# A nanobody against SUKH-1, mutation by mutation

How does a binder hold a surface built largely from loops, where oily side chains lie among charges and exposed backbone? It must bury the former while replacing the water that satisfies the polar groups. Here the surface belongs to SUKH-1, an SMI1/KNR4 family protein from Actinomycetes, and the binder is a nanobody.

Target sequence: MLTDDWLVEWATLLDGATARALRDVVSTYPFEAGEHRIGPATPTADLDGLPPWLPPDLVALHRAVGPVSLPDIGNGWFLHPAADVHTEPDRIADPFEAAVVVFGGDGGGDLYALTLDDGRVLRLADASYLGGVYEGPGIQVVADDLRDFLERLLRAVEAFGDRGRIVGL

Starting nanobody: QVQLQESGGGLVQAGGSLRLSCAASGYPLKYFVVGWYRQAPGKEREFVAAINRGGKTKYADSVKGRFTISRDNAKNTVYLQMNSLKPEDTAVYYCAALQFGPAENNYWGQGTQVTVSS

The predicted pose of the binder on its target:
Amino acid sequence: MLTDDWLVEWATLLDGATARALRDVVSTYPFEAGEHRIGPATPTADLDGLPPWLPPDLVALHRAVGPVSLPDIGNGWFLHPAADVHTEPDRIADPFEAAVVVFGGDGGGDLYALTLDDGRVLRLADASYLGGVYEGPGIQVVADDLRDFLERLLRAVEAFGDRGRIVGL
Amino acid sequence: QVQLQESGGGLVQAGGSLRLSCAASGYPLKYFVVGWYRQAPGKEREFVAAINRGGKTKYADSVKGRFTISRDNAKNTVYLQMNSLKPEDTAVYYCAALQFGPAENNYWGQGTQVTVSS
């Protein structure tokens, strides 16, 4: 179970790592930076509207941190706002069966989802989606739980800022 | 990490067309801004065209309206369609996989020669 204190500290560390990653833009980069945001935390009124089946740790993330948008760091990293949550869970059909909630994505179009039964994090890489069902051979487990995923995300942002390293999740 | 190989260069008469390809291996190109740059003998490398991850494009004024950059992420490839070629387009063309930040975030191909005869 994620605590608000841990999440606030994680967001603070992420914000610092983001600022460091953005310092050293070479003049030959052809586009301007996008807007990089962490938060704000989701208002209580909007949290009350979330589906009751939503994993508690994802509710805690929305309550303590809110959305994250880091379009120019590494692969591009996004944690979606609470308003994007579907009223019913999505499903994985292949390569395995699971009920899931999508909570984030990357700059290449891959999505990240939590399994509702055991809280693992899946990467939905190049997955097809029809009628609430994801499938495809690129769907894989990438983290043991949301905390593990957030720690991996922080390390990826830090690695990019330190040496320009491309680190996948 | 990512390795880039340009192809499609050659000799063409003024007014002609060529299509350059930049094929990537080792990492998905969908995560990069991809640019085309060119260098003529005795000149500095110059920007030609770029495409971001969302498909937004940018062109140097000298090629605008004649060149079109596109990406096919399923084939891990970016293209530069060059129409209405002029002798001043003669150069080695390089593709680059770019990410925000310092120069070590950039990966370059070895280049392909384009020669436009009058």

Every structure and outcome here is a computed prediction, with nothing measured at the bench. Numbering runs sequentially along each chain rather than by an antibody scheme, and residues are the nanobody's unless marked as the target's. Each candidate is built on the current lead and compared with it.

## p.Ile51Gln and p.Lys56Ile

Is this CDR2 pair a predicted upgrade?

Result: Yes, an upgrade, and both mutations carry forward.

Position 51 only grazes target Phe31 before and after, while Ile56 touches that ring less than lysine does. These contacts explain little, and neither mutation can claim the credit alone.

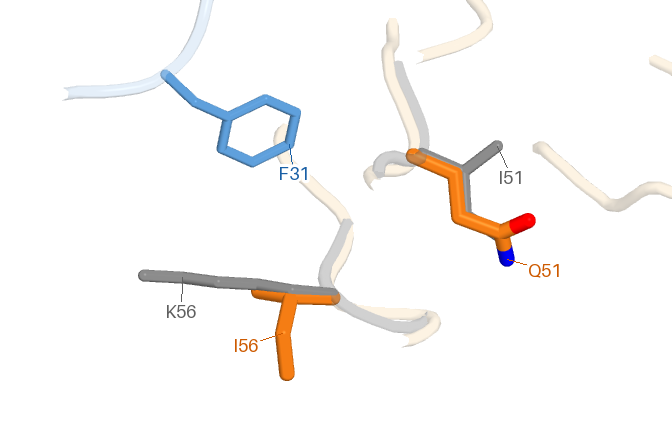
p.Lys56Ile and p.Ile51Gln beside target Phe31, with old side chains gray, new ones orange and target residues blue. These views use one predicted model apiece and draw its polar contacts as dashes; the description keeps to bonds found in a majority of the models.

## p.Tyr27His and p.Gly101Tyr

Do these mutations leave the target bound more firmly in the model?

Result: No, far less firmly, so the current lead stays.

In CDR1, His27 keeps the hydrogen bond to target Asn75 but loses the packing against it. In CDR3, Tyr101 gains contacts, including target Leu22 and Phe160, while the backbone hydrogen bond to target Val26 passes from position 101 to Phe100. The added bulk may displace the loop.

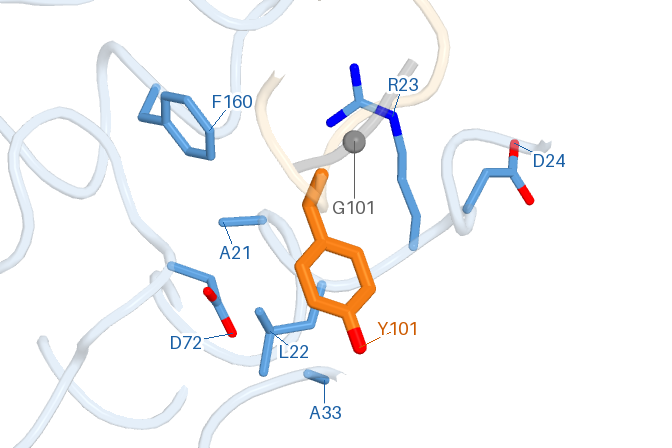
p.Gly101Tyr among target Leu22, Asp24, Asp72 and Phe160.

## p.Ala50Ser and p.Gly101Ser

With these two serines, would you expect a stronger or weaker binder?

Result: Far weaker, by prediction, and neither is kept.

The model cannot place this candidate reliably, so its contacts are unknown. In the current lead, Ala50 of CDR2 rests on target Pro30 and Phe31, a nonpolar spot that may suit a hydroxyl poorly. Position 101 may also need glycine's backbone freedom.

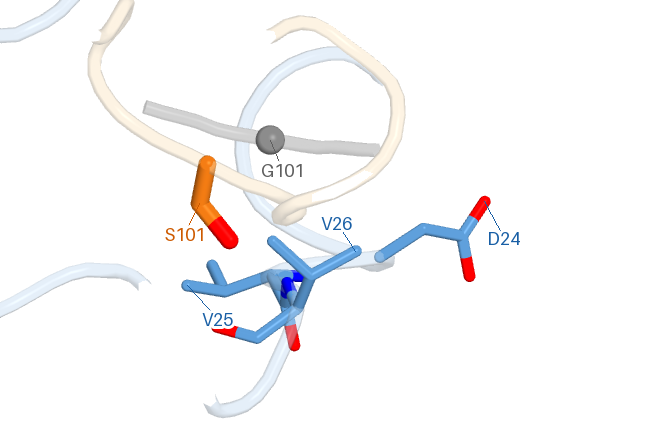
p.Gly101Ser, laid onto the earlier design's pose, near target Asp24, Val25 and Val26.

## p.Val33Pro and p.Ile56Met

Does this pair weaken or strengthen the predicted grip?

Result: It weakens it greatly and is dropped.

Val33 in CDR1 packs against target Tyr29, Pro30 and Phe31, whereas proline keeps only Tyr29. Met56 settles against target Phe31, but two hydrogen bonds to target Gly74 vanish. Poorer fit at position 33 is a plausible cause.

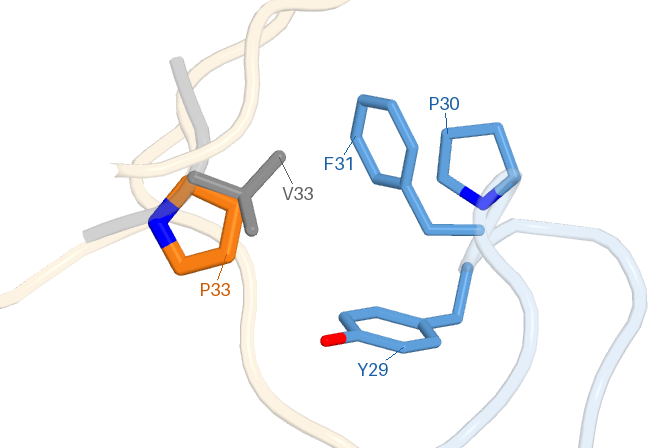
p.Val33Pro facing target Tyr29, Pro30 and Phe31.

## p.Leu98Arg and p.Pro102Thr

Is this CDR3 pair an upgrade in the model?

Result: No, a steep downgrade, and the current lead stands.

No trustworthy pose emerges. Leu98 ordinarily lies against target Tyr29 and Pro30, where burying a charge could be costly. Replacing Pro102, beside target Asp24, may also loosen the loop.

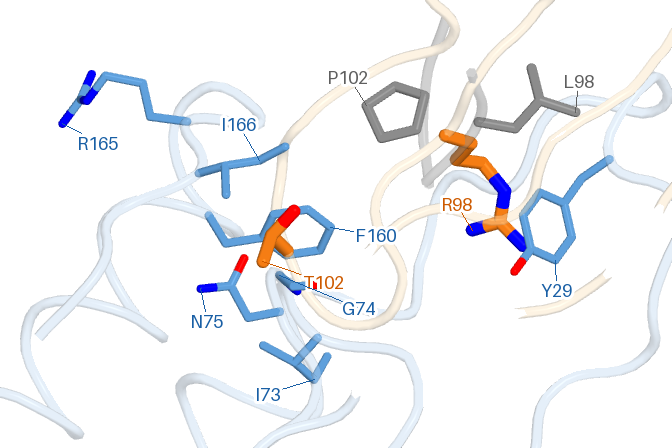
p.Leu98Arg and p.Pro102Thr, laid onto the earlier design's pose, with target residues including Tyr29, Asn75 and Phe160.

## p.Asn106Ser

I'm curious: is the target predicted to be held more firmly with this mutation?

Result: No, about as firmly, and it is not adopted.

Asn106 in CDR3 only brushes target Val26 and Thr28, and serine makes no lasting contact. Although Gln1 and Gln99 each lose a hydrogen bond, this side chain appears to contribute little.

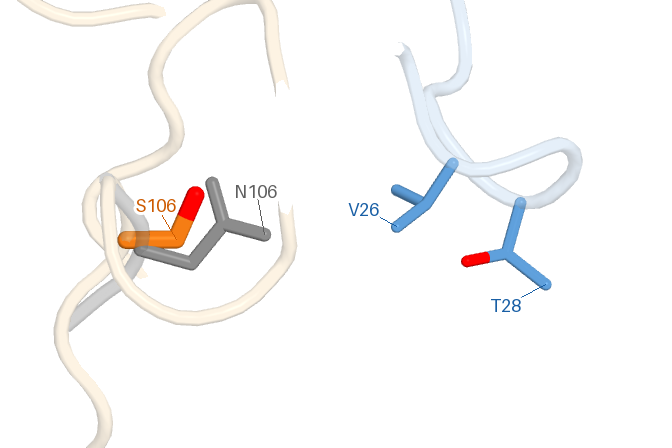
p.Asn106Ser near target Val26 and Thr28.

## p.Arg53Lys

If this CDR2 mutation is made, would you predict a stronger or weaker binder?

Result: Stronger, and it joins the current lead.

Arginine hydrogen-bonds to the backbone of target Pro71, Gly74 and Asn75. Lysine keeps the first two bonds and packs against target Gly107. Its compact charged tip may fit these carbonyls better, despite making fewer bonds.

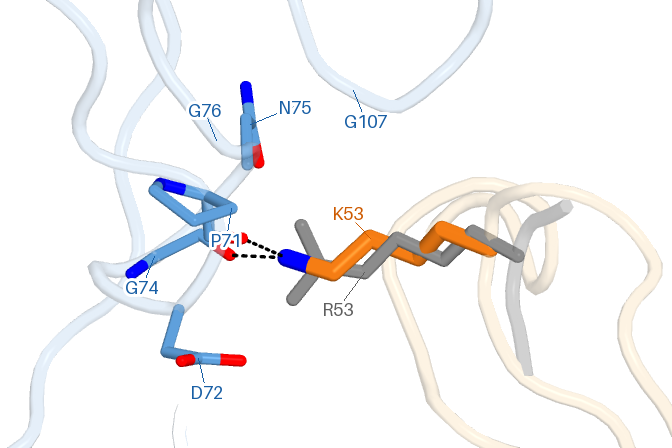
p.Arg53Lys with target Pro71, Gly74, Asn75 and Gly107.

## p.Tyr31Arg and p.Asn106His

Can you say whether these mutations loosen or tighten the modelled grip?

Result: They loosen it sharply and are set aside.

Tyr31 in CDR1 lies along target Asn75 and Asp106 through Gly108, hydrogen-bonding to target Asp106, Asp110 and Arg123. Arginine forms salt bridges with both aspartates but loses most of that packing and the bond to target Arg123. His106 gains contacts with target Thr28 and Tyr29. The new interactions seem a poor exchange for the ring.

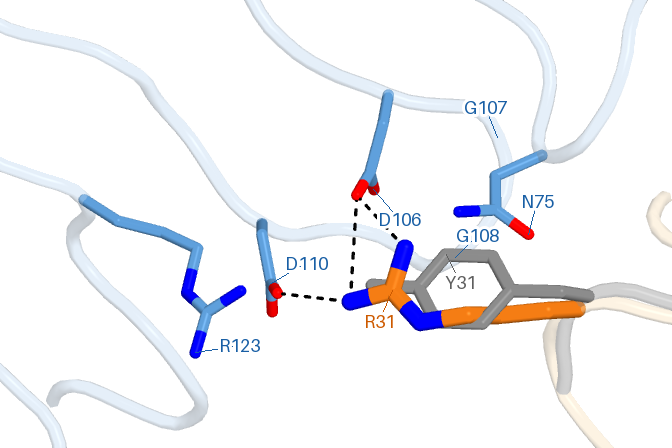
p.Tyr31Arg facing target Asp106, Asp110 and Arg123.

## p.Tyr31Leu and p.Phe100Ile

Is trading two rings for aliphatic side chains a predicted upgrade?

Result: No, a large downgrade, so both rings stay.

Leu31 touches only target Asn75 and has no hydroxyl for the charged cluster. Ile100 in CDR3 keeps phenylalanine's partners, target Leu22, Val25, Tyr29, Ala33 and Asp72, and adds target Phe160. That points toward position 31, without clearing position 100.

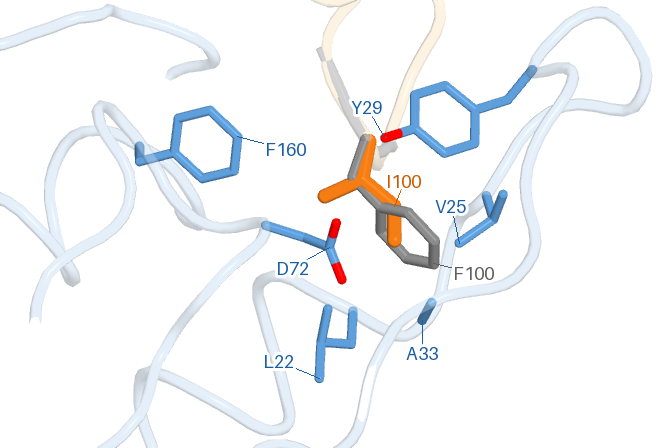
p.Phe100Ile among target Leu22, Val25, Tyr29, Ala33 and Phe160.

## p.Ala103Gly

Does removing one methyl group from CDR3 leave the target more firmly bound in the model?

Result: Yes, more firmly, and the glycine carries forward.

Either residue only skims target Val26. Nearby, however, Asn105 leaves target Phe160, hydrogen-bonds to the backbone of target Gly164 and packs against target Ile166. Glycine's flexibility may let the loop settle differently.

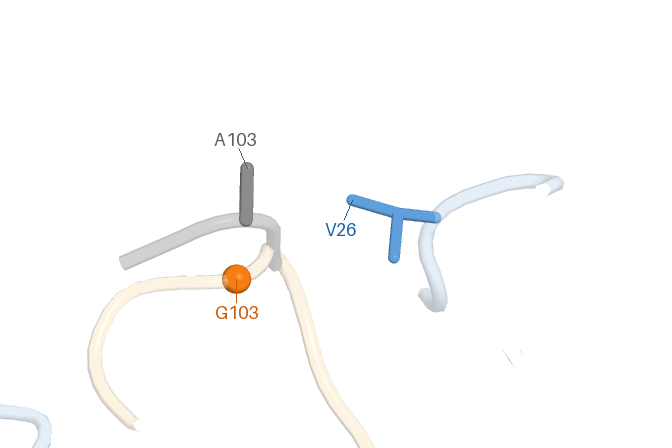
p.Ala103Gly beside target Val26.

## p.Phe32Ile

With this CDR1 mutation, would you expect a stronger or weaker binder?

Result: Much weaker in the prediction, and it is discarded.

Phe32 leans on target Ile166, whereas isoleucine finds no steady partner. Gln99 loses hold of target Gly74, and Lys30 comes near the like charge of target Arg123. The ring probably braces the neighbouring loops too.

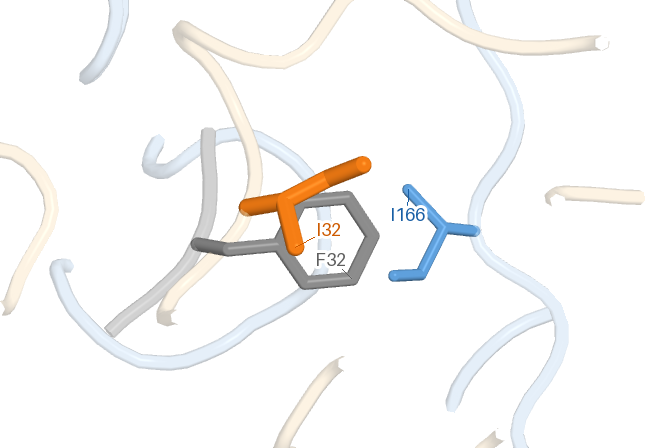
p.Phe32Ile near target Ile166.

## p.Tyr31Val and p.Asn105Tyr

Would you say this pair weakens or strengthens the computed grip?

Result: It weakens it severely, leaving the current lead in place.

Val31 retains only target Asn75, giving up tyrosine's hydrogen bonds. Tyr105 rests on target Gly164 but loses asparagine's backbone bond there and its contact with target Ile166. Either loss could matter.

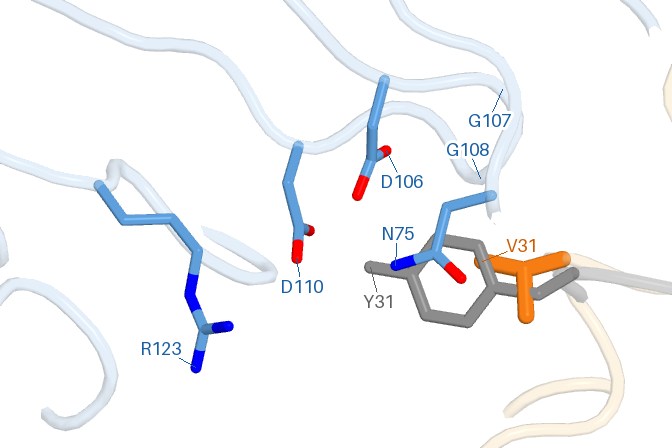
p.Tyr31Val with target Asn75, Asp106, Asp110 and Arg123.

## p.Lys53Ile

Is this mutation a predicted upgrade?

Result: No, a major downgrade, so lysine remains.

Isoleucine cannot hydrogen-bond to the carbonyls of target Pro71 and Gly74, and it scarcely reaches target Gly107. Taken with arginine and lysine, this suggests that the position needs a long hydrogen-bond donor.

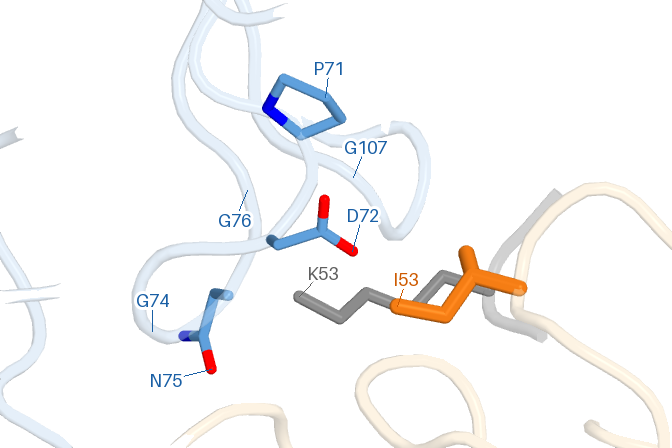
p.Lys53Ile beside target Pro71, Gly74 and Gly107.

## p.Val33Phe

I wonder, does a ring here hold the target more firmly in the model?

Result: No, far less firmly, and valine stays.

Of valine's partners, target Tyr29, Pro30 and Phe31, the ring keeps only the last. Leu98 leaves target Pro30, and Gly101 loses its bond to target Val26. As with proline, the shape seems mismatched, here perhaps wedging the surfaces apart.

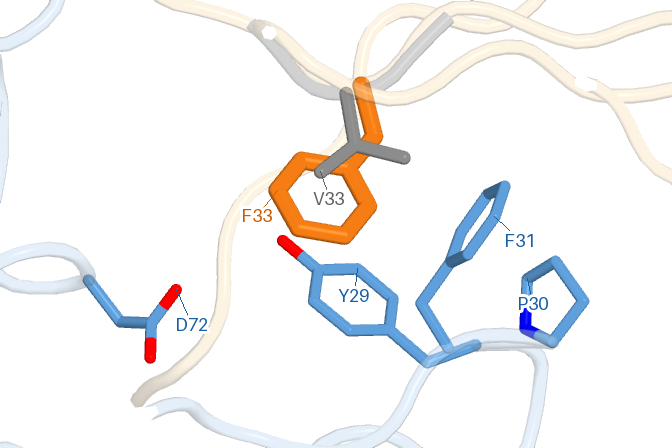
p.Val33Phe facing target Tyr29, Pro30 and Phe31.

## p.Gly101Trp and p.Pro102Trp

With two tryptophans in CDR3, would you predict a stronger or weaker binder?

Result: Weaker, and neither is carried forward.

Trp101 gives up the backbone bond to target Val26 and packs against target Phe160, Arg163 and Gly164. Trp102 moves from proline's light touch on target Asp24 and Val26 to target Ala21 and Arg23. Both hydrogen-bond to target Gly161, yet the extra contacts apparently fail to repay the rearrangement.

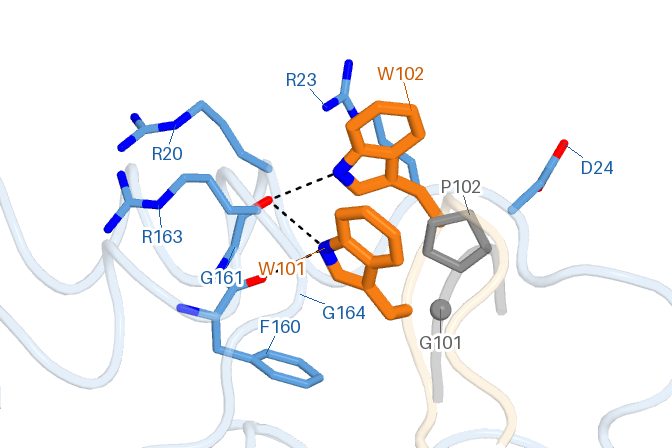
p.Gly101Trp and p.Pro102Trp near target Arg23, Phe160, Gly161 and Arg163.

## The resulting design

The best design carries p.Ile51Gln, p.Arg53Lys, p.Lys56Ile and p.Ala103Gly. It is predicted to bind far better than the starting nanobody, with a confidently modelled interface.

Final sequence: QVQLQESGGGLVQAGGSLRLSCAASGYPLKYFVVGWYRQAPGKEREFVAAQNKGGITKYADSVKGRFTISRDNAKNTVYLQMNSLKPEDTAVYYCAALQFGPGENNYWGQGTQVTVSS

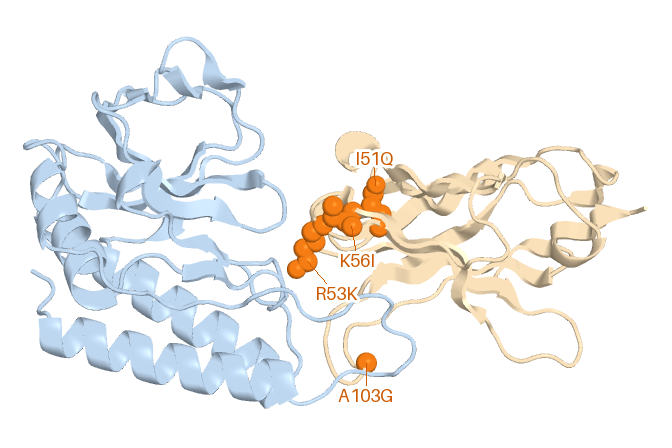
The whole final complex, with the target pale blue, the binder pale orange and side chains that differ from the start as orange spheres.

## What this target asks of a binder

On the polar side, the predictions favor Tyr31, offering both a flat ring and a hydroxyl to the target's Asp106, Asp110 and Arg123 region, and Lys53, donating hydrogen bonds to the target's backbone at Pro71 and Gly74. Lys30, never varied, pairs with target Asp110 and Asp126.

Against the target's Tyr29 to Phe31 patch, they favor closely fitting nonpolar residues: Val33 and, less certainly, Ala50 and Leu98. Phe32 supplies a ring for target Ile166, while Phe100 sits among target Leu22, Val25 and Tyr29. In CDR3 they favor glycine at 103 and probably at 101, with Asn105 reaching target Gly164.

They argue against bulk at 33, a short oily residue at 53 and losing the ring at 32. Every replacement of Tyr31 or Gly101 also fares worse, though always alongside a second mutation. Throughout, preserving the existing fit is favored over simply adding contacts.